The target is a host attachment protein from Alphaproteobacteria.

Target sequence: MKATGGTWALVSNGVRARILRALEGGDGEEPIELVSKAESTHLRDILSDRSGRSFASDHSGRRSAMEPGSDPIRRDMQDFASDTLEMLEGHHRARDFGRLAILAEPGMLGILRQQMPAGLRPAVVLERPVNLVGLPAAELRETVRRLVMSEPLE

Starting binder: HSSGSKFFLPIRIKNPESDPIILELIRIAKKVGFEVEELKHGRYIVRAPPNMEEKIEKYDDPEEKRLLEKFLKYIESIKRELEEEDRRGR

Structure prediction before any mutation:
């Protein structure tokens, strides 16, 4: 399958997404990095300067109520996947890429498949259940280019 | 070394009625020049451009300025942690 437009790659585990842009170019555009923070609770505490006494007394009122059928860790991964996919769908609608490769830790890949927006799915040209998130940035781009940009010789 | 990257921090507001300080922070961050992408259902993806410290220093309201400074430090601390992990090859 050959799509017009550039190729991007999503490299992800459940807590970090590294988006490599314009794989056809040598140096390409800067990668987009997203990181999951599970809740806004920590940010709120930093902003209120309430570390210590006040934080301890407020714990029982601010613990998330467990929703039916939810696991907090899995829910956080699902939320992060949804955020990441929604951002990618926006870029796809803007014509910033025509093809998307997904290289993700197997558990995260499963969640990404479950949540894949219908508008983004036709752009997905490759899925690999591998965790490459920890590679250095320069090595990551070259490794992903090899996995994604291999074409038969003619 | 590796070139810079654009760090976007997803901020999820699970219950808008219970996180008014975060909603206000997002509002003033957009005003001062943070890149903010609003997603569905009260979720945001935020990035601090490189010159944000200068813009915050010029901000008029002292209480909002303090919030912006803490927010920027939070984002930059996460970015530094990731950059250090990348240098170690994790």
């Amino acid at each position: 399958m050959k799509a017009t437009g550039g190729t991007w790659a999503l490299v992800s585990n459940g807590v970090r997404a590294r988006i490599l842009r314009a794989l056809e170019g040598g140096d390409g555009e800067e990668p987009i990095e997203l990181v999951s923070k599970a809740e806004s609770t920590h940010l709120r505490d930093i902003l209120s300067d309430r570390s210590g006494r006040s934080f301890a007394s407020d714990h029982s009122g601010r613990r998330s109520a467990m929703e039916p059928g939810s696991d907090p860790i899995r829910r956080d991964m699902q939320d992060f996947a949804s955020d990441t996919l929604e951002m990618l769908e926006g870029h796809h609608r803007a014509r910033d890429f025509g093809r998307l490769a997904i290289l993700a830790e197997p558990g995260m890949l499963g969640i990404l498949r479950q949540q894949m927006p219908a508008g983004l799915r036709p752009a997905v040209v490759l899925e690999r259940p591998v965790n490459l998130v920890g590679l250095p940035a320069a090595e990551l781009r070259e490794t992903v280019r090899r996995l994604v940009m291999s074409e038969p010789l003619e | 070394h590796s070139s810079g990257s654009k760090f976007f921090l997803p901020i999820r507001i699970k219950n808008p009625e219970s996180d008014p300080i975060i909603l206000e922070l997002i509002r003033i961050a957009k005003k001062v020049g943070f890149e903010v992408e609003e997603l569905k259902h009260g979720r945001y993806i935020v990035r601090a451009p490189p010159n944000m410290e200068e813009k915050i220093e010029k901000y008029d309201d002292p209480e909002e300025k303090r919030l912006l400074e803490k927010f920027l430090k939070y984002i930059e601390s996460i970015k530094r942690e990731l950059e250090e992990e990348d240098r170690r090859g994790r």

All structures and binding changes here are computer predictions, not laboratory measurements.

Q: What do the edits S5R and F71N do to the starting binder?

A: They are predicted to be very harmful, and the mutant has no reliable docked position. Originally, loop residue S5 rests on target P31, and F71 in helix 3 covers target L43. Losing that hydrophobic cover may be the cost, though the edits cannot be separated. Neither is kept.

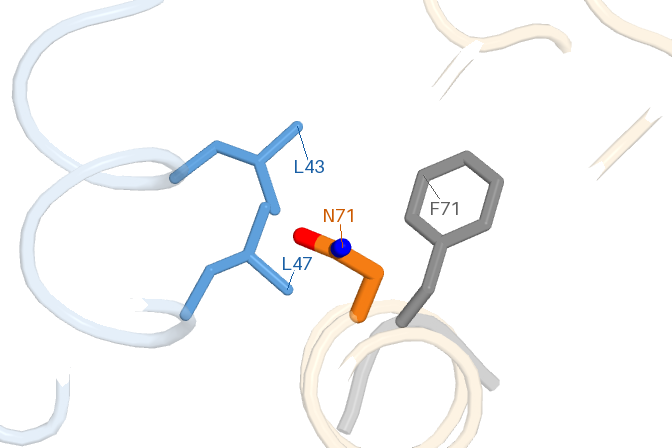
F71N overlaid on the earlier pose, with the old side chain gray, the new one orange, and target L43 and L47 blue. The close-ups each come from a single predicted structure, whose polar contacts are dashed; the discussion ignores those that don't recur across predictions.

Q: How does the starting binder respond to F8Y, R12N, L39P and D86E?

A: This set is predicted to be very harmful and is dropped. Beforehand, F8 in strand 1 touches target I32, and loop residue L39 touches target D83 and E86. R12 (strand 1) and D86 (helix 3) form salt bridges with target D79 and R16, respectively. The mutant cannot be placed with confidence, so its contacts offer no explanation.

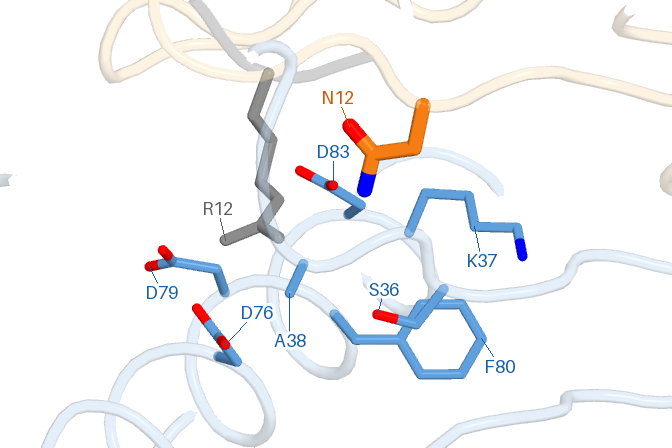
R12N overlaid on the earlier pose, near target D76, D79 and F80.

Q: What about K6Y in strand 1 with I22F in helix 1?

A: The pair is predicted to be harmful, so the starting binder stays. Y6 removes a positive charge near target R21, but lacks K6's backbone hydrogen bonds to target P31 and E33. F22 keeps target L43 and trades R44 for L47. Weaker strand pairing may outweigh the relief from repulsion.

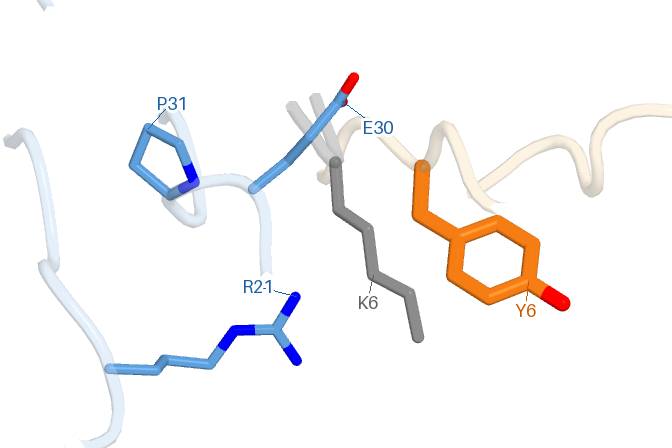
K6Y beside target R21, E30 and P31.

Q: What follows from P10Y in strand 1 and I21L in helix 1?

A: These edits are predicted to be helpful, and the mutant becomes the best design so far. P10 lies against target L34 and F80, whereas Y10 meets I32 and M87 and forms backbone hydrogen bonds with E33 and V35. Unlike proline, tyrosine has a backbone NH to donate, which plausibly extends the strand pairing. Binder position 21 moves from target R44 to L47, a natural partner for leucine.

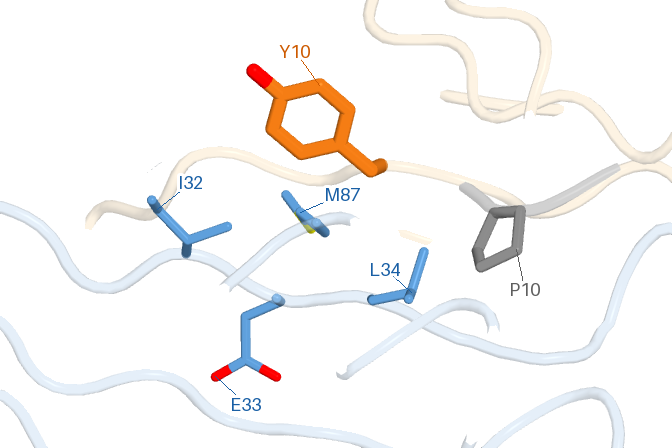
P10Y near target I32, E33 and M87, with the old binder overlaid on the new pose.

Q: How does this design fare with the loop edits N15L and L39H?

A: They are predicted to be harmless but bring no gain, and are not kept. L15 loses a backbone hydrogen bond to target S40, while H39 adds a hydrogen bond to target D83. Elsewhere, salt bridges to target D76 and D79 appear as binder K40 leaves target E86, so gains and losses may cancel.

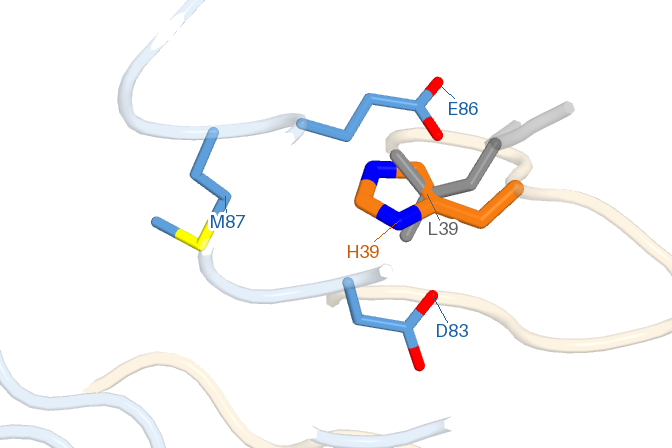
L39H beside target D83, E86 and M87.

Q: What is the effect of R43K in strand 3 with L82E in helix 3?

A: The predicted effect is neutral, and neither edit is carried forward. Binder R43 pairs with both target D79 and D83, but lysine reaches only D79. E82 retains leucine's contacts with target R16 and V35 and adds salt bridges to R16 and K37. The binder shifts, apparently trading one charge interaction for others.

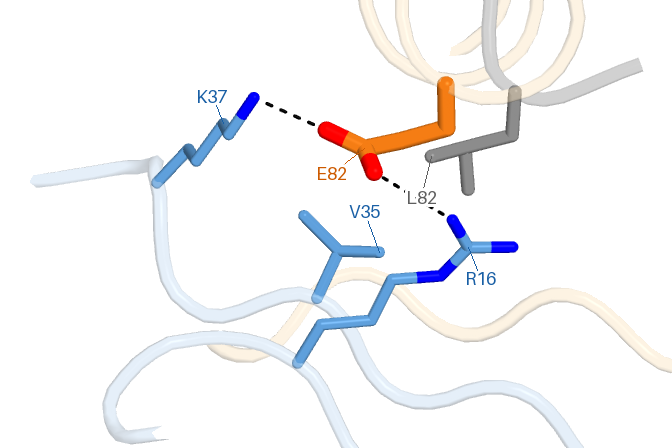
L82E among target R16, V35 and K37.

Q: What happens with L9H in strand 1 and Y74S in helix 3?

A: The mutant is set aside, as the edits are predicted to be very harmful. Y74 lies across target H42, L43 and I46 and hydrogen-bonds to the K37 backbone, while serine only grazes this patch. H9 also loses leucine's contact with target V35. Lost nonpolar packing at either site could be responsible.

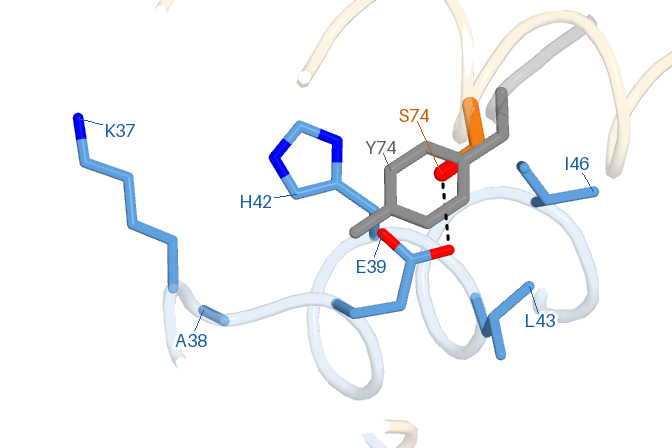
Y74S facing target K37, H42, L43 and I46.

Q: And I11Q in strand 1 with K70D in helix 3?

A: These are predicted to be very harmful and are discarded. Q11 gains contact with target L43, but D70 gives up lysine's packing and hydrogen bond at target L47, and the binder moves. Aspartate may be too short to reach, and its charge may sit poorly near target D49.

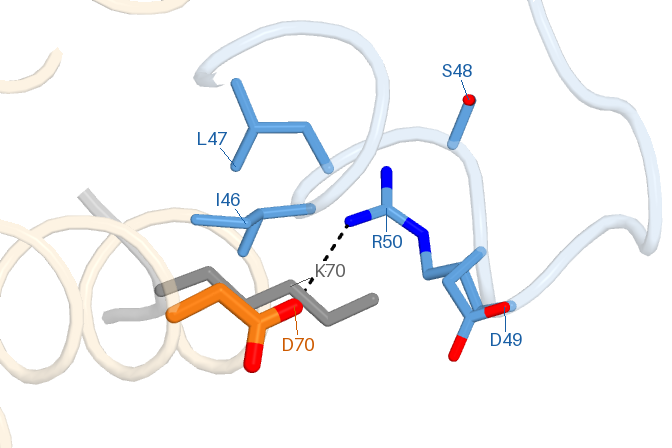
K70D near target I46, L47 and D49.

Q: How do I11T in strand 1 and K40L in a loop turn out?

A: They are predicted to be very harmful, leaving the best design so far unchanged. Binder position 11 hardly meets the target with either side chain, and L40 preserves lysine's contacts with target E86. The binder shifts and F7 changes partners, but the local contacts do not explain so large a loss.

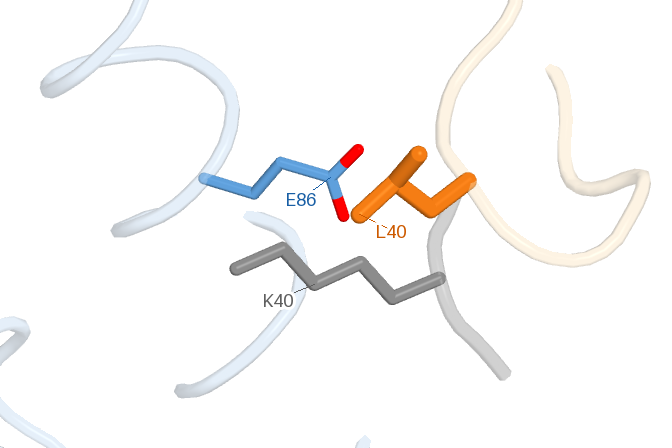
K40L beside target E86.

Q: What comes of F8Y in strand 1 with L25N in helix 1?

A: The combination is predicted to be helpful and is carried forward. Strand 1 slides along the target: F8 pairs with the backbone of target P31 and E33, whereas Y8 pairs with E33 and V35 and rests on I32 and L34. N25 still touches target L47, and its amide adds hydrogen bonds to that residue's backbone and to target R50. Either the new register or the polar bonds could supply the gain.

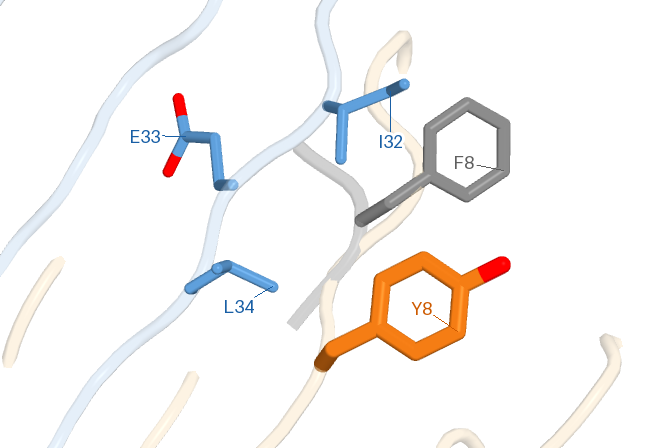
F8Y along target I32, E33 and L34, with the old binder overlaid on the new pose.

Q: How does the updated design take L21E and Y74D?

A: Together they are predicted to be harmful, and both are dropped. In helix 1, E21 loses leucine's contact with target S48. In helix 3, D74 keeps target H42 but loses L43 and I46. As with serine, a small polar residue seems a poor substitute for the ring on this hydrophobic patch.

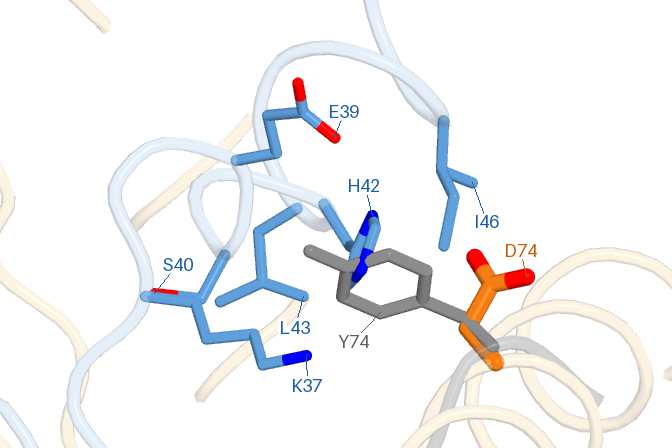
Y74D facing target H42, L43 and I46.

Q: What do I22K in helix 1 and I45F in strand 3 do?

A: They are predicted to be helpful, making this mutant the best design so far. I45 scarcely reaches target L34, but the larger F45 spans L34, F80, D83, T84 and M87, probably filling unused space. K22 keeps contact with target R44 and L47 and gains a salt bridge to E39, which may offset repulsion from R44.

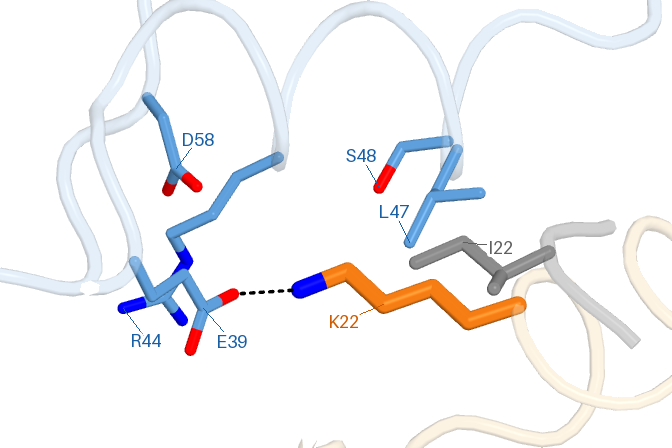
I22K near target E39, R44 and L47.

Q: What is the result of adding S5A, R12N, L39P and D86E?

A: All four are kept, as the set is predicted to be helpful. In the loops, A5 touches target E33 as well as P31, and P39 stays on target D83. N12 replaces a salt bridge to target D76 with a hydrogen bond to D79, while binder K14 picks up both aspartates. The binder's longer E86 retains salt bridges to target R16 and R18 and also reaches P136. Three of these edits appear in the second mutant, so their effect seems to depend on the surrounding sequence and pose.

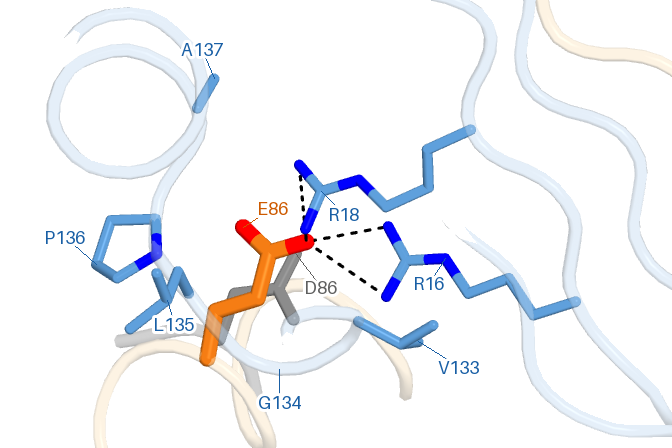
D86E beside target R16, R18 and P136.

Q: Where do L9R in strand 1 and E86L in helix 3 lead?

A: They are predicted to be very harmful, yielding no dependable complex, and are rejected. Leucine cannot form glutamate's salt bridges with target R16 and R18, and arginine would put a positive charge where L9 touches target K37. Both are plausible causes.

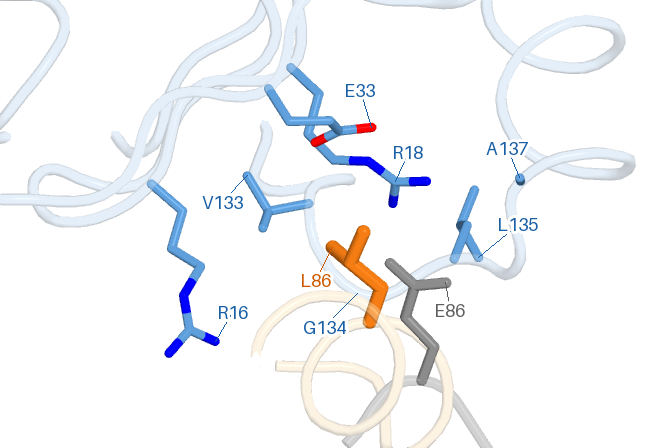
E86L near target R16 and R18.

Q: How does a mutant with G4K, A5L, F45Y and R66Y compare?

A: Its edits are predicted to be very harmful, and none is kept. In helix 3, R66 forms a salt bridge with target D49 and a hydrogen bond to the S51 backbone, whereas Y66 makes no lasting contact. In strand 3, Y45 gains hydrogen bonds to the target backbone at D83 and T84 but loses M87. Loop residue K4 gains target E30, and L5 keeps alanine's partners, so the losses at binder positions 66 and 45 are the likelier causes.

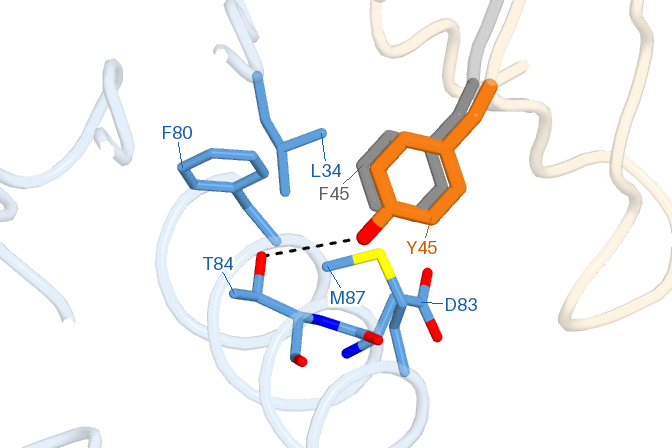
F45Y among target L34, D83, T84 and M87.

Q: What about K14Y in a loop with K22P in helix 1?

A: This pair is predicted to be harmful and is not adopted. K14's salt bridges to target D76 and D79 vanish, as does K22's to target E39. The binder shifts, and neither replacement holds a steady contact. Lost charge pairing is a likely reason, and proline may also distort the helix.

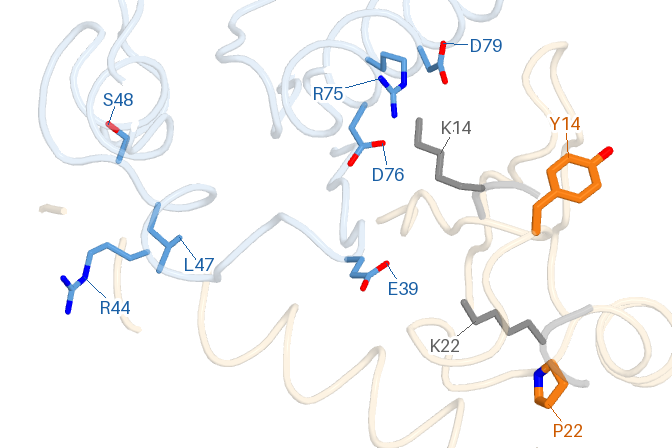
K22P and K14Y with target E39, L47, D76 and D79.

The best design overall comes from the thirteenth mutant and is predicted to bind far better than the start, with a confidently modelled interface. It carries S5A, F8Y, P10Y, R12N, I21L, I22K, L25N, L39P, I45F and D86E.

Final binder: HSSGAKFYLYINIKNPESDPLKLENIRIAKKVGFEVEEPKHGRYFVRAPPNMEEKIEKYDDPEEKRLLEKFLKYIESIKRELEEEERRGR

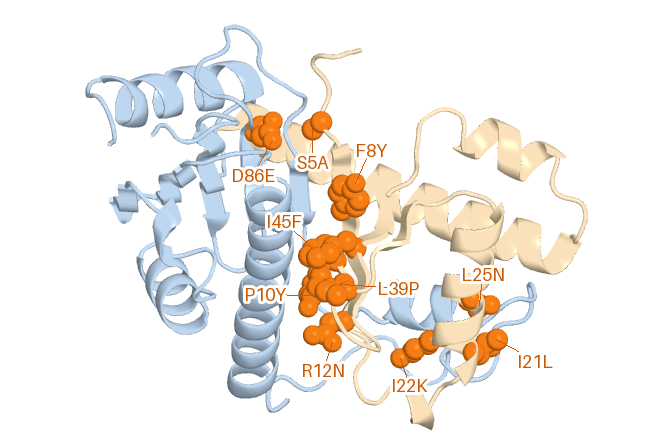
The final complex, with the target pale blue, the binder pale orange, and side chains that differ from the start as orange spheres.

Against this target, the predictions favor a strand whose positions 6, 8 and 10 pair with the target backbone at P31, E33 and V35, with aromatic side chains at 8 and 10. They also favor rings on two hydrophobic patches: binder F45 on target L34 and M87, and binder Y74 on target H42, L43 and I46, supported by binder F71.

Around this core, they favor complementary polar groups. Binder K14 and R43 face target D76, D79 and D83, binder K22 faces E39, and binder R66 faces D49. An acid at binder position 86 meets target R16 and R18, and binder N25 bonds to the target's L47 backbone.

The predictions disfavor small polar residues at binder positions 70, 71 and 74, replacing binder L9 or I11 with polar residues, and stripping the charges from positions 14, 22, 66 and 86. Because every mutant combines edits, each single-position preference remains an inference.